Nanobody edits against a Bacteroidota TIGR03067 domain-containing protein

Target sequence (possibly a single domain of the protein): MKLLTFIAFLTISLNGQLPISTKVQQQLDGTWLPIRQEINGEQIPDKFLSIQKLILSGNDFSMTAESTDKGKFDYEERKMDIYVKEGANAGKHFTAIYKLENDLLTICYNLGGDSYPEAFDTSNQPLFFMSVFKRSTE

Starting nanobody (VHH) sequence: EVQLVESGGGLVQAGGSLRLFCAASGFTISRDSFAWLRQAPGKRREWVALITSSGIPLYADSVKDRFTISRDNAKNTVSLQMNSLKPEDTAIYFCARMQNMIPTLWGQGTQVTVSS

Here is the predicted structure of the unmutated complex.
């Protein structure tokens, strides 16, 4: 009997959260190809990008370069946490910030997993890695 | 212990050649990719070449057609043949183990000096 009163108050709060989460998840799903990468402020040559592909599906990721890493990622509006479960980097946790602008996905990683980057900049940060991805039409 | 050790550096005249070696110990290289990077005095470290575990080479534009990266899994080594050397190739050259594009192990470097 008193449980019904609490349900009425909860429905308003839950409705405000679900649409935002769903929209972000749908916007990130897909196959992503890197167009720019840098580590510690040094740009990776474009020819090194050609072997790479990122696939996002829900909270699952697959990152292929020489080999394939797979795992889970959690995200909120600006922050991302990447947990590698399979592949050469299995057991590692990366913290990151991300943005999606004009179908370009930018992820700036801290490969140390101990703090989130404060900007999309890897300068003077030996463990910071940034990748700008375009969505694959394939 | 797991390590990479570079060798083969030295002084060479412009137009000359050098071959660098990267010897791995404590692990077998057959499943890993490897990169050569270089750092000139007062400059940031830059990418030179990468070789995949299957032997596919990739090069920075500045060294393409002059440098050749190769691997010898039986000898547990990676090498960099450097031809037509220029003074701007003067740097400390580093070997790195790459695991899915993440550098996971570094050598201490070998000096290459190209005189005019």

All structures and outcomes described here were computed, and none came from a binding experiment. Residues are numbered sequentially along each chain, without an antibody numbering scheme.

The site had a hydrophobic patch, formed by target Ile39, Ile44, Pro45 and the helical Phe48, with charged Glu42 and Lys47 at its edges. It continued into a polar stretch from Met63 to Asp69 and a loop carrying Ala88 and Asn89. In the starting model, the binder's framework Trp47 covered the patch, CDR1 and CDR2 met target Glu66, and CDR3 reached both the polar and the hydrophobic regions. Each mutant was made from, and compared with, the best design so far, called the parent sequence.

Mutant 1. The edit was Pro103 to Thr in CDR3, where the proline had rested against target Ile39. Predicted affinity decreased relative to the parent sequence. The mutant could not be placed reliably on the target, so its contacts were unknown. Proline restricts the backbone and offers a compact nonpolar surface, and the more flexible, polar threonine may have supplied neither property.

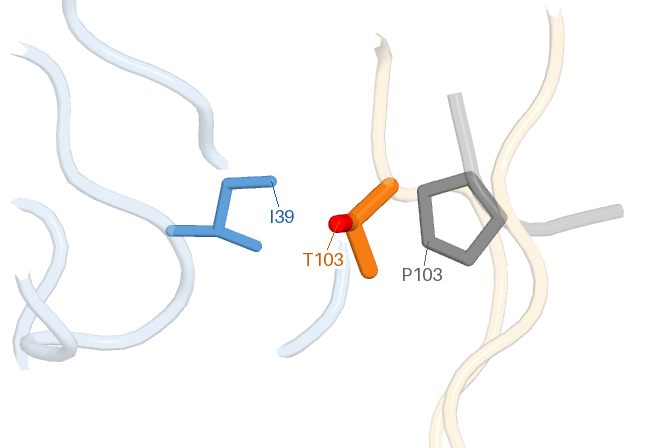
Pro103 to Thr beside target Ile39, with the old side chain in gray, the new one in orange and target residues in blue. Here and below, any dashes link polar atoms that lie close in one sampled model; only those that persist from model to model count as bonds in the text.

Mutant 2. Ser33 in CDR1, which lay against target Glu66 and hydrogen-bonded to it, was changed to Asp. The computed call was worse. No dependable pose emerged. Aspartate is larger than serine and would bring a negative charge up to the glutamate, so crowding and repulsion were both plausible causes.

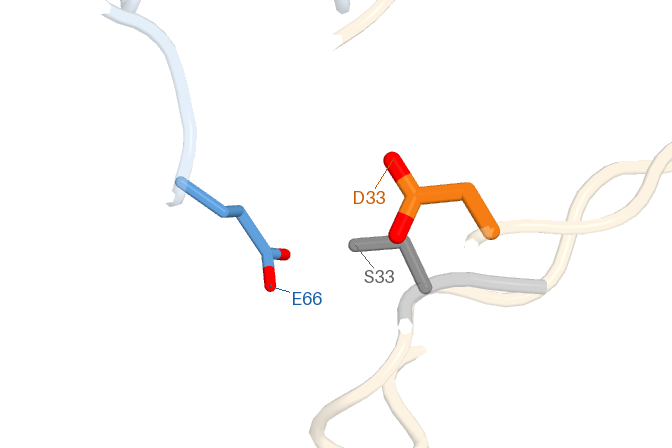
Ser33 to Asp beside target Glu66.

Mutant 3. The edit was Asn100 to Asp in CDR3. The asparagine had hydrogen-bonded to the target backbone at Met63, Ala65 and Ser67, and had both touched and hydrogen-bonded to target Asp69. This change hurt predicted binding badly, and the binder's position became uncertain. Aspartate has nearly the same shape but lacks the amide group that donates hydrogen bonds. It probably could not satisfy the backbone carbonyls, and its charge would also oppose Asp69.

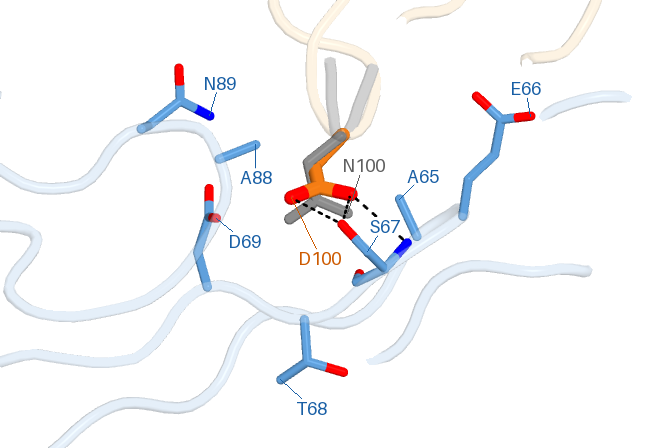
Asn100 to Asp with target Ala65 through Asp69, Ala88 and Asn89.

Mutant 4. Two edits came together, Leu58 to Asp in CDR2 and Asn100 to Ile in CDR3. The leucine had leaned on target Phe48, and the asparagine had bonded to the target's Met63 to Asp69 stretch. The binder ended up with worse predicted binding, and the model gave no trustworthy arrangement. One edit put a charge beside an aromatic ring and the other removed a side chain's ability to hydrogen-bond. Either could have been responsible.

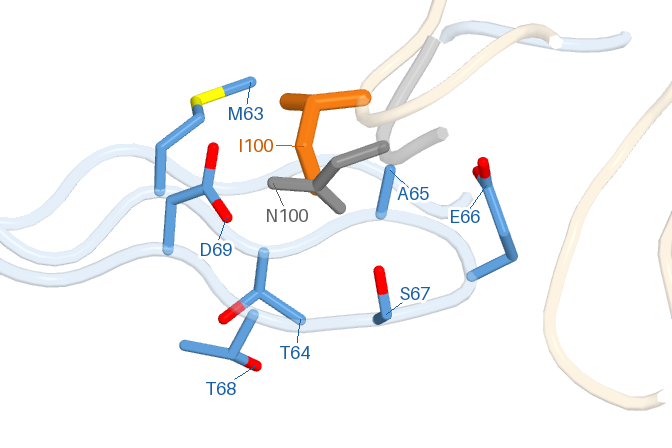
Asn100 to Ile with target Met63 through Asp69.

Mutant 5. The edit was Asp32 to Tyr in CDR1, where the aspartate had made no consistent contact with the target. Predicted affinity increased greatly, and this mutant became the parent sequence. The tyrosine had no consistent contact either, but others appeared: binder Arg45 formed a salt bridge with target Glu42, binder Ala60 met target Pro45, and binder Gln99 hydrogen-bonded to the backbone of target Ala88. The effect seemed indirect, perhaps through better loop support or the loss of a negative charge facing an acidic site.

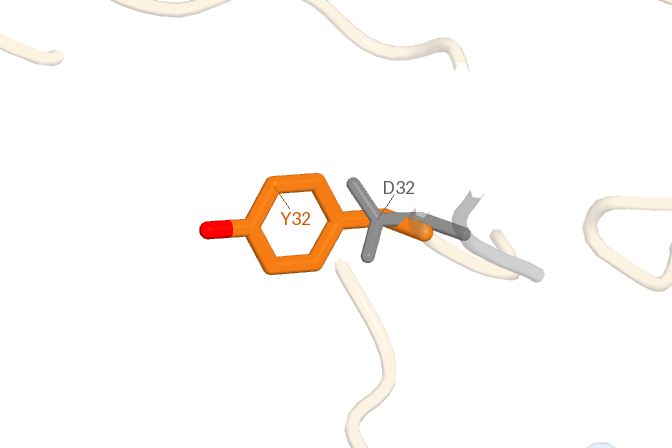
Asp32 to Tyr, with no target residue near enough to be drawn.

Mutant 6. Thr52 in CDR2, which sat against target Glu66, was changed to Pro. The computed call was no real difference, and the parent sequence was retained. Proline kept the contact with Glu66. This suggested that a compact side chain was enough here and that the threonine hydroxyl contributed little.

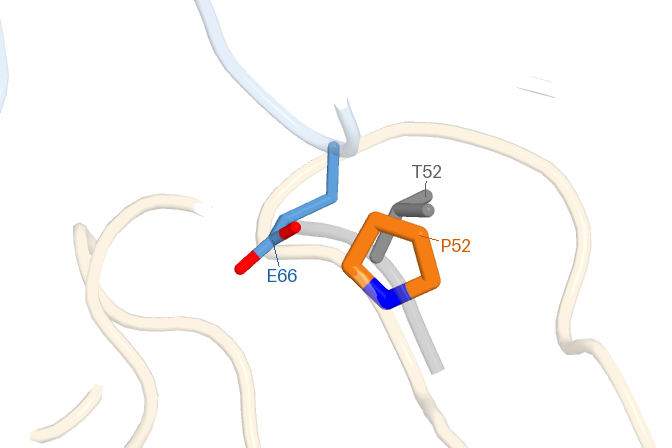
Thr52 to Pro beside target Glu66.

Mutant 7. The edits were Leu58 to Ile and Met101 to Val. In this parent sequence the leucine touched target Phe48 and Ile51. The CDR3 methionine touched target Ile44, Phe48 and Phe129, and its backbone hydrogen-bonded to target Glu66. The pair hurt predicted binding severely. Ile58 met target Lys47 and Phe48, while Val101 reached only target Gln52 and Phe129. Binder Arg45, Thr52 and Ala60 also lost their contacts with target Glu42, Glu66 and Pro45, respectively. Valine may have been too short to fill the hydrophobic patch, although its effect could not be separated from that of the isoleucine.

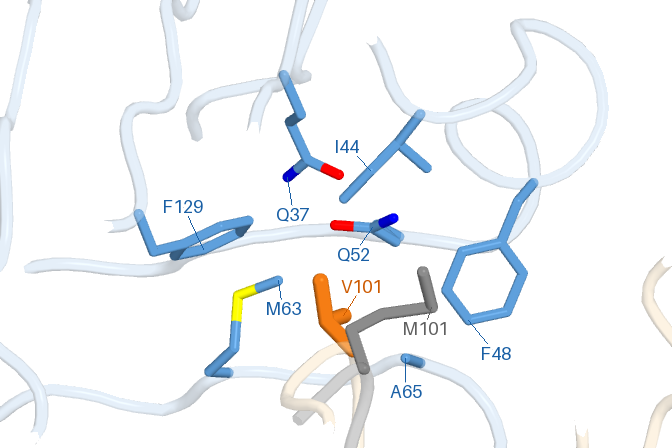
Met101 to Val among target Ile44, Phe48, Gln52, Phe129 and their neighbors.

Mutant 8. The edit was Ser33 to His, at a serine that still lay against target Glu66. The binder ended up with far worse predicted binding. Its placement was too uncertain to read contacts from. Histidine can pair with a glutamate when there is room, so this result, together with the earlier aspartate, pointed to a tight space at position 33.

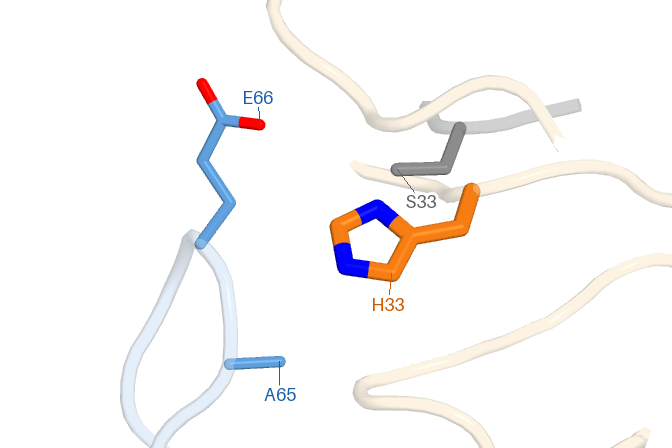
Ser33 to His near target Ala65 and Glu66.

Mutant 9. The edits were Ser53 to Asn in CDR2 and Gln99 to Lys in CDR3. The serine had no lasting target contact in this parent sequence. The glutamine hydrogen-bonded to the backbone of target Ala88 and, through its own backbone, to target Asn89. Predicted affinity increased, and both edits were carried forward. Asn53 grazed target Glu66, while Lys99 lay along Ala88 and kept the backbone bond to Asn89. Added positive charge may have suited the acidic site, but the lysine showed no salt bridge and neither edit could be credited alone.

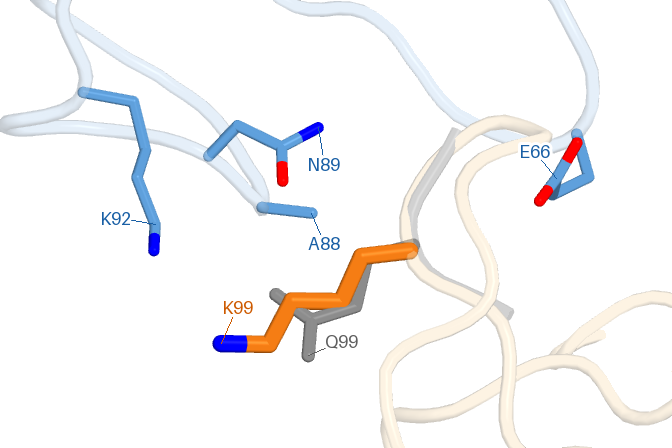
Gln99 to Lys with target Glu66, Ala88, Asn89 and Lys92.

Mutant 10. Tyr59 in CDR2, which only brushed target Lys47 and Phe48, was changed to Phe. The computed call was about the same, so the tyrosine stayed. Phenylalanine made the same glancing contacts, implying that the hydroxyl mattered little at this edge of the interface.

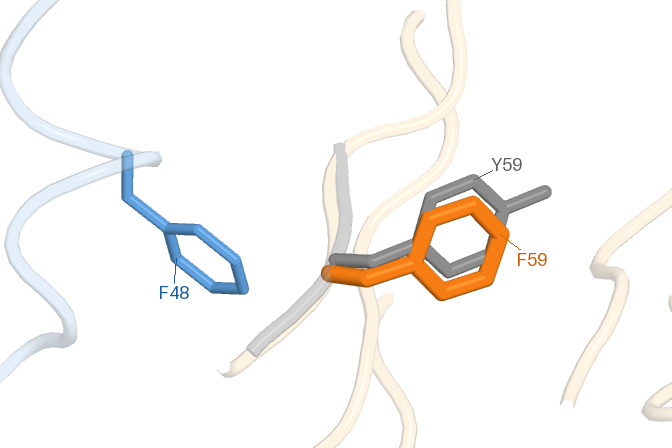
Tyr59 to Phe near target Phe48.

Mutant 11. The edit was Leu58 to Phe, replacing a side chain nestled against target Phe48 and Ile51. It hurt predicted binding by a large margin. The phenylalanine kept both neighbors and also reached target Lys47, so the contacts alone did not explain the loss. A rigid, flat ring may have fitted this surface less well than leucine did.

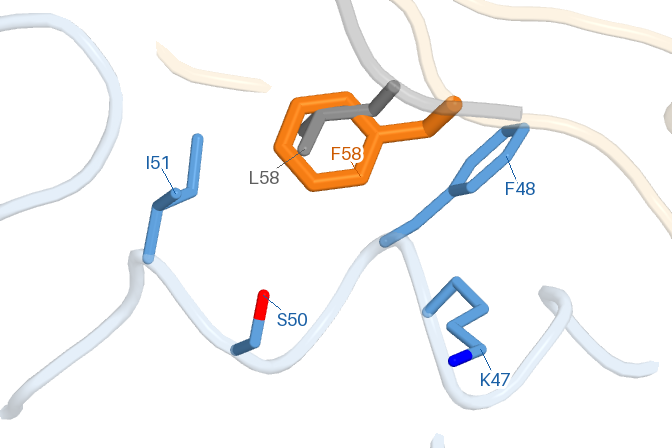
Leu58 to Phe with target Lys47, Phe48, Ser50 and Ile51.

Mutant 12. Pro103, still resting on target Ile39, was changed to Leu. The binder ended up with much worse predicted binding, and no convincing pose was found. Leucine would ordinarily suit an isoleucine neighbor. Since both it and threonine lowered the prediction, proline's shape or its hold on the CDR3 backbone probably mattered more than hydrophobicity alone.

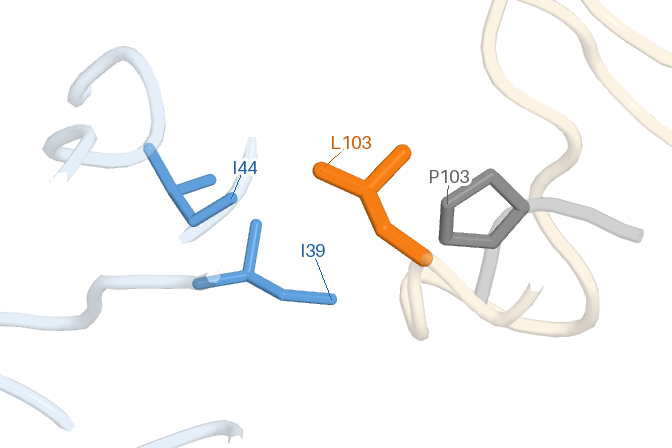
Pro103 to Leu near target Ile39 and Ile44.

Mutant 13. The edits were Tyr59 to Ile and Pro103 to Trp. The tyrosine had skimmed target Lys47 and Phe48, and the proline had touched target Ile39. Predicted affinity decreased sharply relative to the parent sequence, and the complex could not be modelled with confidence. The loss agreed with the other replacements of Pro103, though removing the ring at position 59 could also have contributed.

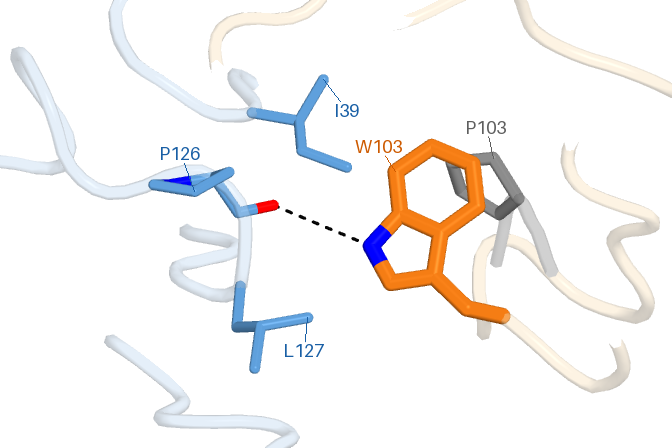
Pro103 to Trp with target Ile39, Pro126 and Leu127.

Mutant 14. The edit was Leu58 to Gly, removing the side chain that met target Phe48 and Ile51. The computed call was far worse. Glycine hardly reached Phe48, and the binder shifted. Binder Trp47 left Phe48 for target Glu42, and binder Ser33 lost target Glu66. Binder Arg45 traded its salt bridge with Glu42 for a backbone hydrogen bond to target Asn40, while binder Glu46 came close to the like-charged Glu42. Leucine therefore appeared to help seat the whole binder on the hydrophobic patch.

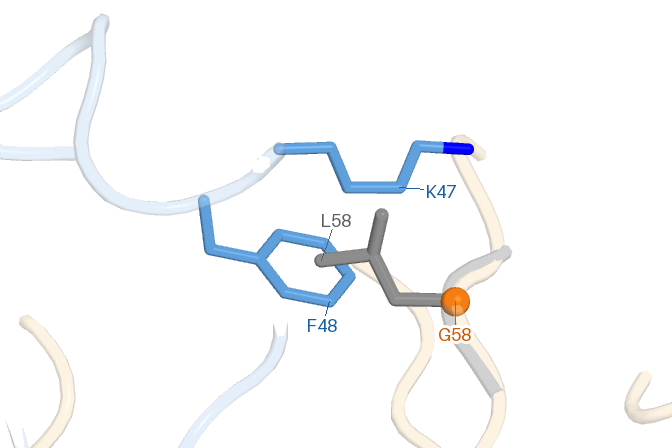
Leu58 to Gly near target Lys47 and Phe48, with the old binder laid onto the new pose.

Mutant 15. Ser33, the CDR1 residue against target Glu66, was changed to Gly. This helped predicted binding, and the mutant became the parent sequence. Glycine made only faint contact with Glu66, but binder Leu50 now touched that residue and binder Asn53 formed a backbone-to-backbone hydrogen bond with it. Binder Tyr32 also reached target Ala88. In exchange, binder Arg44 lost a hydrogen bond to the backbone of target Gly41, Arg45 lost its salt bridge with target Glu42, and Trp47 lost target Ile39. Removing the side chain probably let the loops settle around Glu66, consistent with the losses seen for the larger Asp and His.

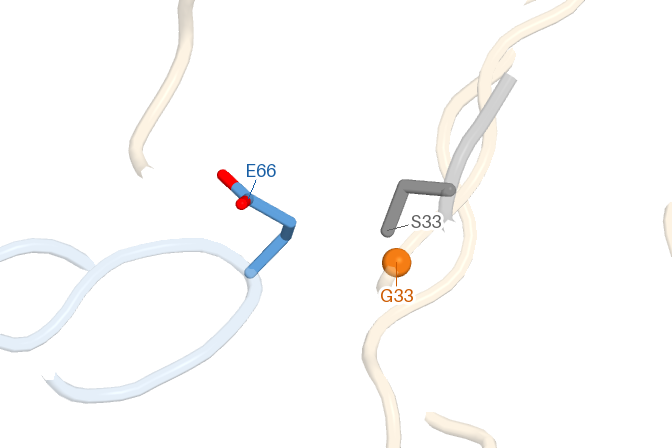
Ser33 to Gly beside target Glu66.

Mutant 16. The edits were Leu50 to Arg and Tyr59 to Trp, both in CDR2. The leucine had touched target Phe48 and Glu66, and the tyrosine had lightly met target Lys47 and Phe48. The binder ended up with far worse predicted binding. Arg50 kept Phe48 and formed a salt bridge with Glu66, while Trp59 stayed peripheral. Binder Asn100 rearranged its bonds around target Ala65 and Glu66, and binder Trp47 and Met101 both lost target Ile44. Disturbed hydrophobic packing may have outweighed the new salt bridge, but the two edits were not tested separately.

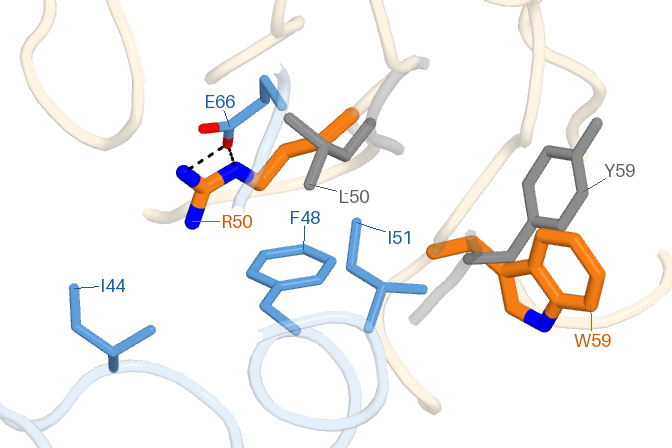
Leu50 to Arg and Tyr59 to Trp with target Ile44, Phe48, Ile51 and Glu66.

Mutant 17. The edit was Leu58 to Phe, now in the parent sequence carrying Gly33, where the leucine still touched target Phe48 and Ile51. Predicted affinity decreased. The phenylalanine had the same neighbors as the leucine, so the contacts offered no explanation. A loss in both backgrounds suggested a poorer fit for the ring.

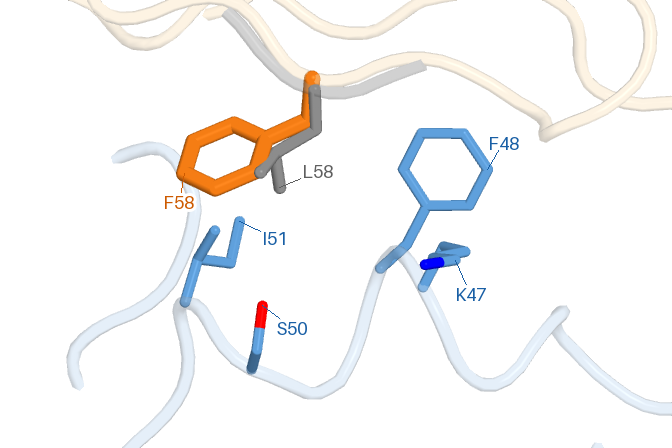
Leu58 to Phe in the Gly33 background, with target Lys47, Phe48, Ser50 and Ile51.

The best design overall was mutant 15, which carried Asp32 to Tyr, Ser33 to Gly, Ser53 to Asn and Gln99 to Lys. It was predicted to bind far better than the starting nanobody, and its interface was modelled with confidence.

Final nanobody sequence: EVQLVESGGGLVQAGGSLRLFCAASGFTISRYGFAWLRQAPGKRREWVALITNSGIPLYADSVKDRFTISRDNAKNTVSLQMNSLKPEDTAIYFCARMKNMIPTLWGQGTQVTVSS

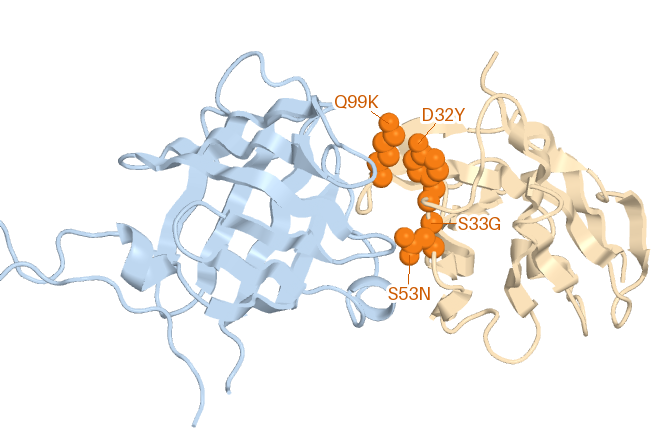
The whole final complex, with the target in pale blue, the binder in pale orange and the side chains that differ from the start as orange spheres.

Against this target, the predictions favored close nonpolar cover of the hydrophobic patch. Binder Trp47, Leu50, Leu58 and Ala60 surrounded target Phe48, Met101 reached target Ile44, and Ile102 met target Ile39, Leu111 and Phe129. Leucine was preferred at position 58 over both Phe and Gly, and proline at 103 over both Thr and Leu. At the edges, binder Arg44 and Asp61 formed salt bridges with target Glu42 and Lys47, although neither was varied.

On the polar side, the predictions favored a hydrogen-bond donor, Asn, at binder position 100 and no side chain at position 33, which appeared to let the binder's backbone approach target Glu66. They also favored Tyr32 and Lys99 near target Ala88, the latter tested only together with Asn53. Pro at 52 and Phe at 59 were tolerated without gain. The changes to avoid were acidic residues facing target Glu66 or Asp69, bulk at position 33, and edits that loosened the hydrophobic packing, even when a new salt bridge came with them.